Interviewer: What is the target?

Designer: A protein from Candidatus Woesearchaeota with a transcriptional coactivator p15 (PC4) C-terminal domain. The site spans a helical stretch and neighbouring strands. All structures and outcomes here are predictions, untested by experiment.

Interviewer: The target sequence is MSSKPEMRFKAGSITATIWKNEQETGEKRFSYYTVSLDRNYRDKNGSWQKTNSMRINDLPKAALVLNKAYDYLATKQEESAA

The starting minibinder, with two helices joined by a long loop, is SILAAFRAEFSRPLREVRALLAAISSSSSSSSSDDDDDDDDDDDDDDDDGGGAASAYARLRRALQALQRVFVRFEDDQQRAQLAALRESSS

Folding the sequences together gives this model.
Amino acid sequence: MSSKPEMRFKAGSITATIWKNEQETGEKRFSYYTVSLDRNYRDKNGSWQKTNSMRINDLPKAALVLNKAYDYLATKQEESAA
Amino acid sequence: SILAAFRAEFSRPLREVRALLAAISSSSSSSSSDDDDDDDDDDDDDDDDGGGAASAYARLRRALQALQRVFVRFEDDQQRAQLAALRESSS
């Protein structure tokens, strides 16, 4: 199984990433899409870390990037299915 | 109809999110300076003294969680369809 980022949408430190996941089972190859939502922050040592926990002021940004991810998937899936 | 279910399930929580964002923005309009980070939000939620910004943010958090669950369901539907296609080809 392999996953690689296909698209990212960022608003401040909030990122929605669309992953394309590919699996091969026997002779067939399958792909499907997943979305993750992360907040990047610097810890007290100065190193960048990621978390799924959102602060109050992050919520509007999270809404924005999730809506963009939906729009991308809903539009691209429709194009591919044609 | 995976795409149709995805669109239908996404639209309702998204409308709720947009309504809450508009309400929050409207009640704090003119709050001029950008909030710098690290403000003290009332995370613990005080009790539910009802209303106010903390309640709207709690609702917004729940609506965003509902949006995230829609993405999880979309993932599941895609995987189920692929497994079903495999079963049909092996019978």

Take Y57L with L86A. Binder Y57, in the second helix, rests on target I56, and L86 on target T25, K28 and F30. Would this variant lose grip?

Designer: Yes, its predicted grip loosens sharply, leaving no reliable pose. Both swaps shrink side chains, probably sacrificing buried surface.

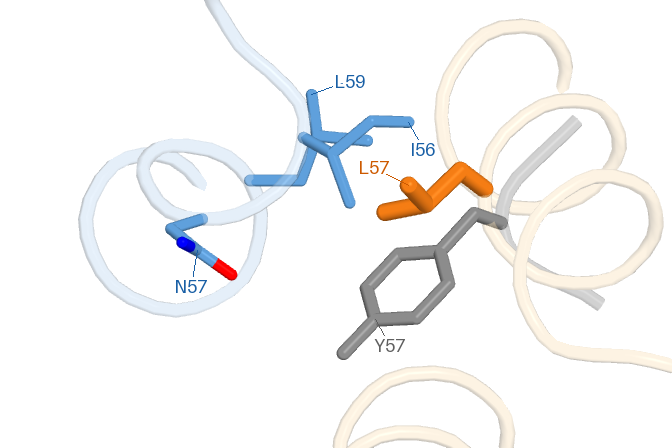
Y57L overlaid on the starting pose near target I56, N57 and L59, with old side chains gray, new ones orange and target residues blue. Here and below, any dashes link polar atoms that lie close in one sampled model; the text follows the consensus of the predictions, so the two can differ.

Interviewer: D39S changes a loop residue without steady contacts, and L67Q a second-helix residue grazing target L66. Where does this variant stand?

Designer: Far behind the start in predicted binding, with no settled placement. Such sparse contacts don't explain why.

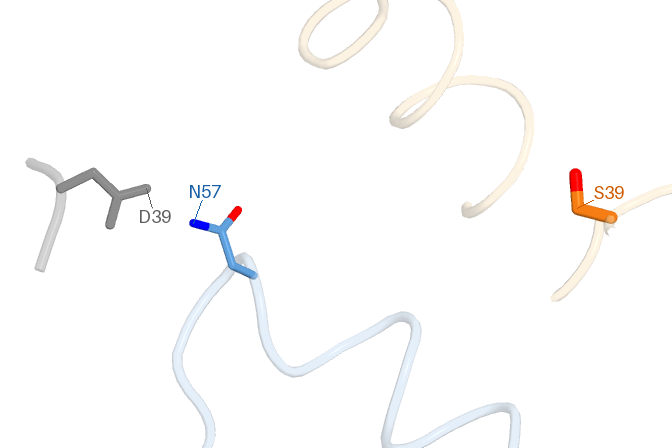
D39S overlaid on the starting pose near target N57.

Interviewer: What happens with F6I and Q82E? First-helix F6 lies against target Y70 and L73. Q82 touches target F30 and hydrogen-bonds to its neighbour S31's backbone.

Designer: Predicted binding deteriorates badly, and the pose is uncertain. Losing the ring or adding a charge could be responsible.

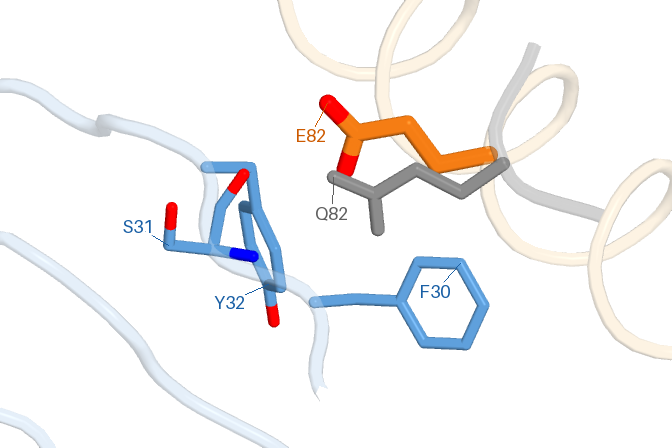
Q82E overlaid on the starting pose near target F30, S31 and Y32.

Interviewer: Consider F10R, L21K, Y57W and L86I. Binder F10 meets target N67 and Y70, L21 meets P60, Y57 meets I56, and L86 the F30 patch. True or false: these favor binding.

Designer: False; they are predicted to disfavor it strongly, without a dependable pose. Arginine may suit Y70's ring less than phenylalanine does, but no swap is isolated.

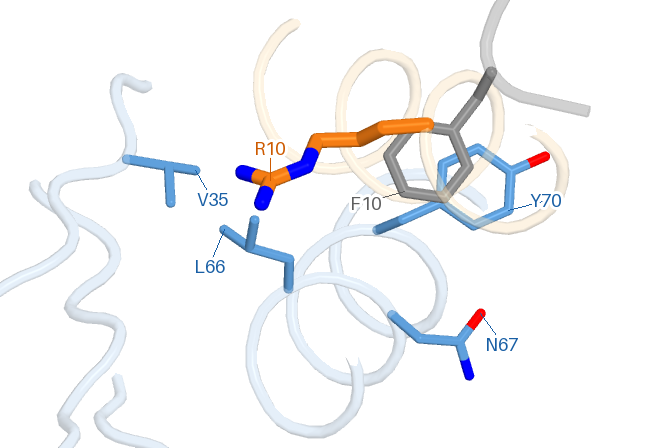
F10R overlaid on the starting pose near target V35, L66, N67 and Y70.

Interviewer: Now L21R, L67M, Q68L and Q82G. Binder L21 touches target P60, L67 and Q68 skim L66, Q68 also skims L37, and Q82 engages F30 and S31. Is binding better, or not?

Designer: Better, by prediction, making this the current lead. M67 and L68 both settle against target L66, and that hydrophobic cover may outweigh the losses. R21 only brushes target L64, G82 gives up the hydrogen bond, and binder F71 and F74 lose target A69 and Q77, respectively.

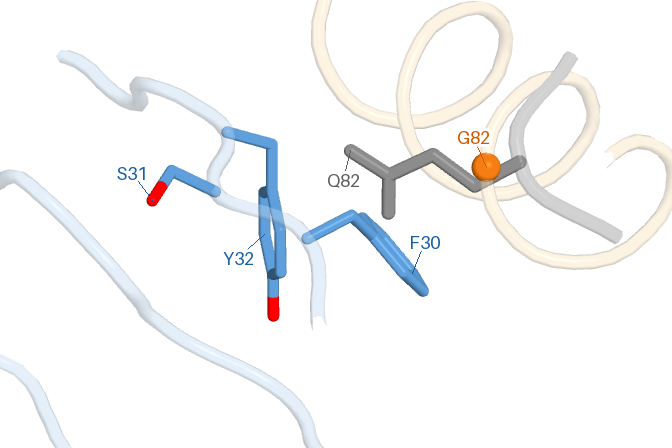
Q82G beside target F30, S31 and Y32.

Interviewer: Would R61E, F71M, G82N and L86M loosen its grip? Binder R61 touches target L59, F71 sits among V35, L66 and Y70, G82 grazes F30, and L86 meets K28 and F30.

Designer: Yes, the modelled grip is far weaker, with no clear pose. One suspect is methionine filling F71's hydrophobic niche less well than a ring.

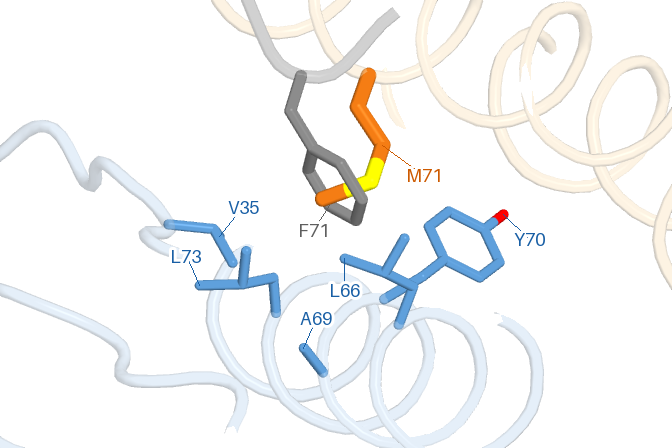
F71M beside target V35, L66, A69, Y70 and L73.

Interviewer: Take F10V, V17I, L60E and L64F. Binder F10 contacts target Y70, V17 contacts A63, L60 covers L59 and P60, and L64 nestles against L59, A62 and A63. Where does this stand?

Designer: Far behind the current lead in predicted binding, and not reliably docked. Glutamate puts charge on a nonpolar patch, and phenylalanine may crowd position 64.

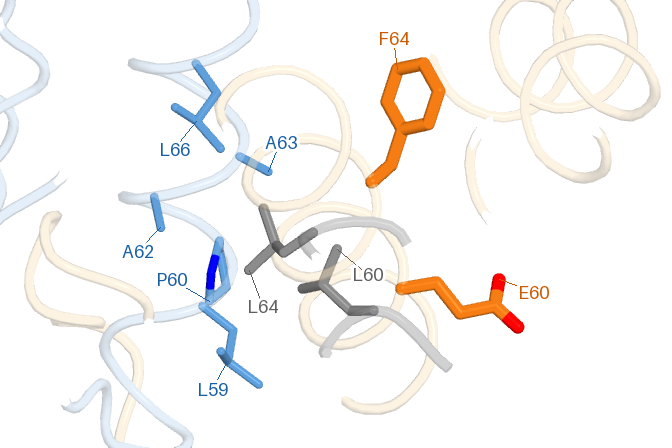
L64F and L60E overlaid on the lead's pose near target L59, P60, A62, A63 and L66.

Interviewer: What happens with Y57E and L60N? Both original residues cover target L59 and P60, and Y57 also reaches I56.

Designer: Computed binding falls steeply, with no stable placement. Polar side chains probably shed water here and get little in return.

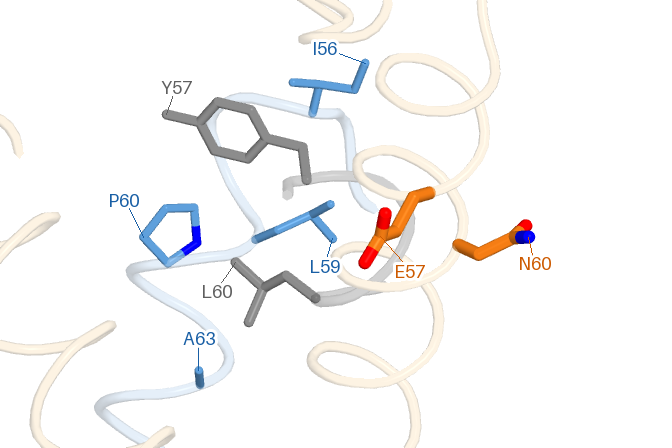
L60N and Y57E overlaid on the lead's pose near target I56, L59, P60 and A63.

Interviewer: Consider R21S, D46Y, F71I and L83M. Binder R21 brushes target L64, loop residue D46 brushes I56, F71 contacts V35, L66 and Y70, and L83 touches F30. True or false: these help.

Designer: False; predicted binding is much worse and the pose unresolved. Position 71 again loses its ring, which may matter, though the other swaps cloud that.

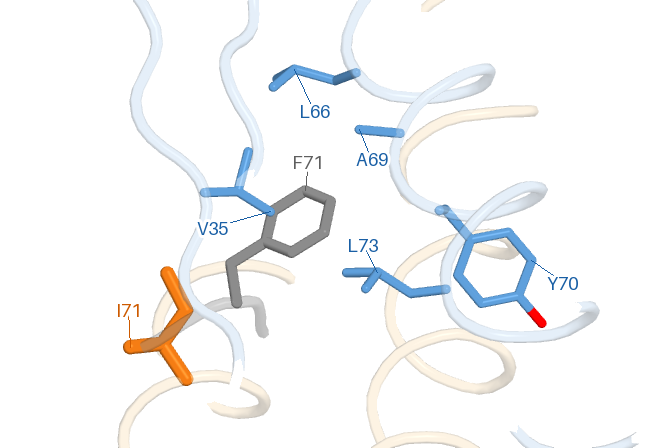
F71I overlaid on the lead's pose near target V35, L66, A69, Y70 and L73.

Interviewer: Binder L3 leans on target Q77, and L60 on L59 and P60. Is binding better after L3V and L60K?

Designer: No, it is predicted to be far worse, with no trustworthy pose. Acidic, neutral polar and basic replacements at 60 have all accompanied losses, suggesting it needs a hydrophobe.

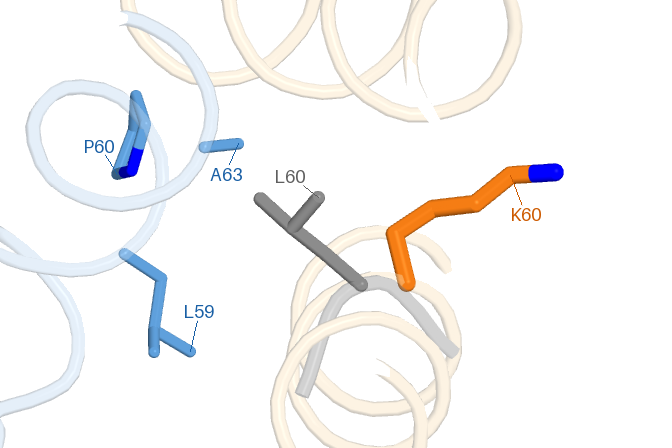
L60K beside target L59, P60 and A63.

Interviewer: Would R61W with E75L lose grip? Binder R61 lies on target L59, and E75 on the strand residues Y32 and T34.

Designer: Yes, a great deal in the prediction, which finds no firm pose. Added hydrophobicity is no guarantee; either side chain might fit badly.

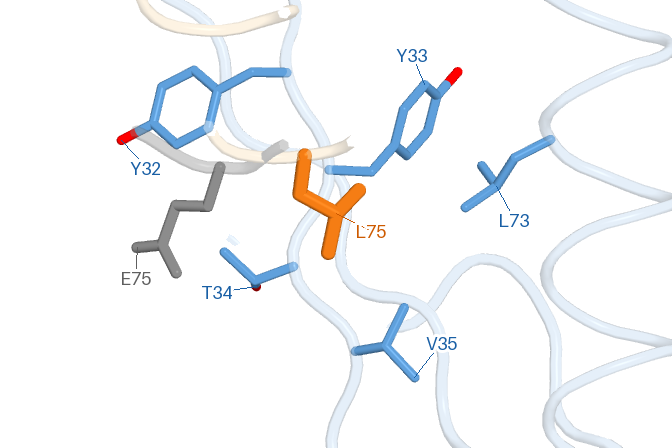
E75L beside target Y32, Y33, T34, V35 and L73.

Interviewer: Binder L14 touches target N67, and M67 touches target L66. Where does L14Y with M67Q stand?

Designer: Ahead in predicted binding, so it becomes the current lead. Y14 lies against target N67, Y70 and D71, hydrogen-bonding to D71 and, through backbone, to N67. Q67 contacts target A63 and L66, and hydrogen-bonds to N67 and A63's backbone. Binder V17 also gains target N67, while R21 bonds to P60's backbone. Both swaps plausibly satisfy polar groups while keeping the packing. Glutamine at 67 fared poorly alongside D39S, so context seems to matter.

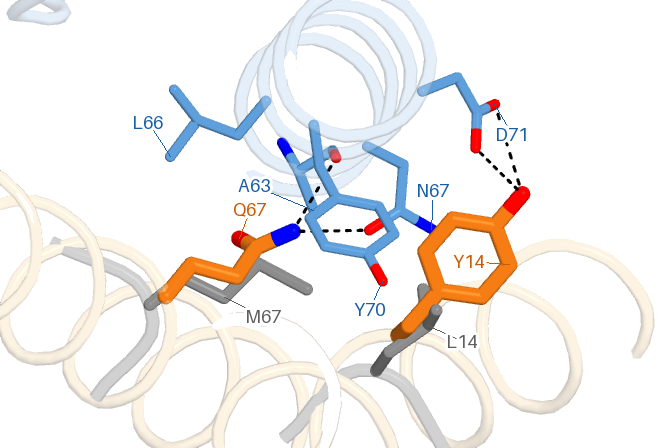
L14Y and M67Q beside target A63, L66, N67, Y70 and D71.

Interviewer: What happens with F10V and Q78E? Binder F10 contacts target N67 and Y70. Q78 rests on Y32 and hydrogen-bonds to Y33's backbone.

Designer: Expected binding drops heavily, and the placement is doubtful. Valine has less reach, and glutamate cannot donate a hydrogen bond as glutamine can; either could hurt.

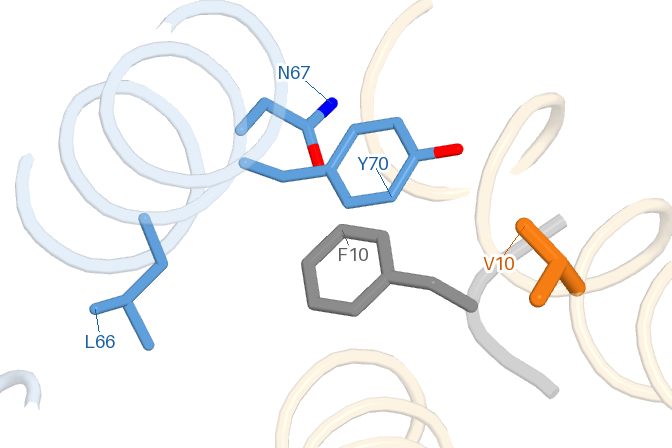
F10V overlaid on the lead's pose near target L66, N67 and Y70.

Interviewer: Take L3M, F10L, R18Q and Q67E. Binder L3 meets target Q77, F10 meets N67 and Y70, R18 grazes N67, and Q67 bonds to A63 and N67. True or false: these favor binding.

Designer: False; modelled binding is far poorer, with no convincing pose. Glutamate cannot donate to A63's backbone carbonyl, and losing F10's ring may contribute.

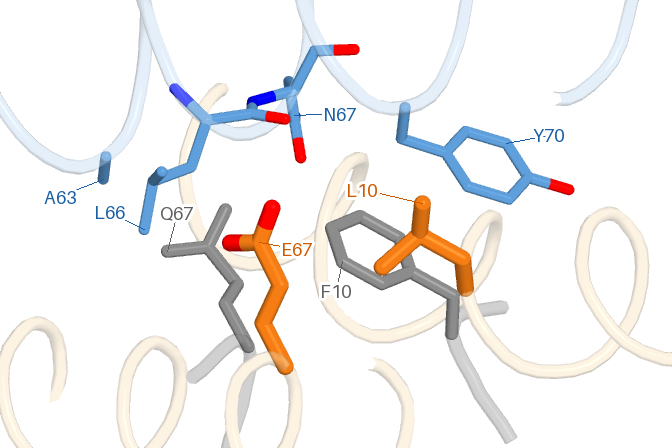
Q67E and F10L overlaid on the lead's pose near target A63, L66, N67 and Y70.

Interviewer: Binder Y14 engages target N67, Y70 and D71, while L83 touches F30. Is binding better after Y14E and L83V?

Designer: No, predicted binding is much weaker and the pose unclear. Glutamate may repel target D71, and valine may fall short of F30.

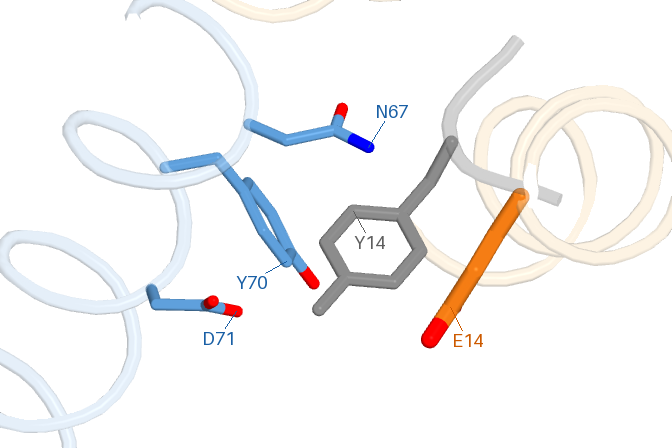
Y14E overlaid on the lead's pose near target N67, Y70 and D71.

Interviewer: Would S30Q with E75G lose grip? Binder S30, in the loop, has no lasting contact, and E75 lies against target Y32 and T34.

Designer: No, its predicted grip tightens, and it takes the lead. Q30 still makes no steady contact, and G75 only skims target Y32, Y33 and T34. Yet binder L64 gains target L37, F71 regains A69, and Q79 gains F30. Removing a side chain may let the helix sit closer to the strands, though E75G is never tried alone.

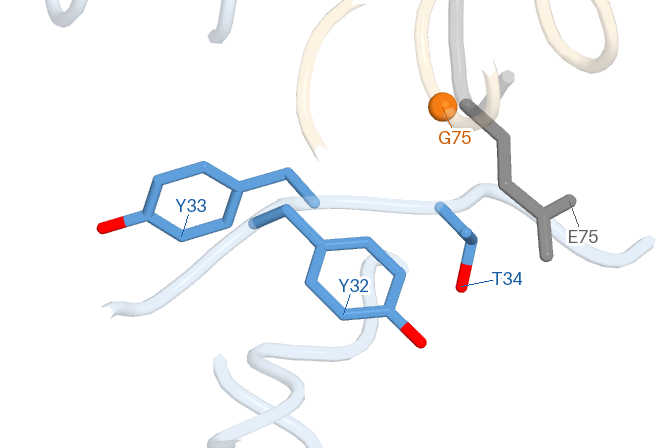
E75G beside target Y32, Y33 and T34.

Interviewer: Which design is best overall?

Designer: That one, predicted to bind far better than the start, with a confident interface. It carries L14Y, L21R, S30Q, L67Q, Q68L, E75G and Q82G: SILAAFRAEFSRPYREVRALRAAISSSSSQSSSDDDDDDDDDDDDDDDDGGGAASAYARLRRALQAQLRVFVRFGDDQQRAGLAALRESSS

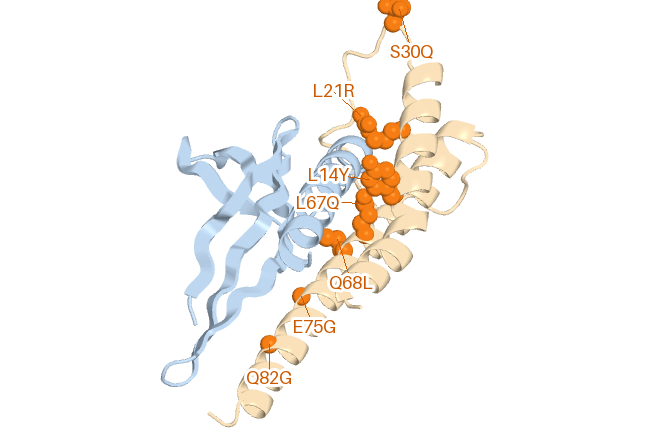
The final complex, with the target pale blue, the binder pale orange and changed side chains as orange spheres.

Interviewer: What does this target want from a binder?

Designer: Swaps always come in groups, so single-position preferences are inferences. The predictions favor a hydrophobic core: aromatic rings at binder 6, 10 and 71 around target Y70, tyrosine at 57 and leucine at 60 near target L59 and P60, and leucines at 64 and 68 against target L66. Binder L83 and L86 cover target F30.

Around that core, they favor hydrogen-bond partners: binder Y14 for target D71, Q67 for A63 and N67, R21 for P60's backbone, and Q78 and Q79 for the strand around Y32. Glycine is accommodated at 75 and 82. They argue against removing the core rings, making 57 or 60 charged or strongly polar, and putting glutamate at 14, 67 or 78.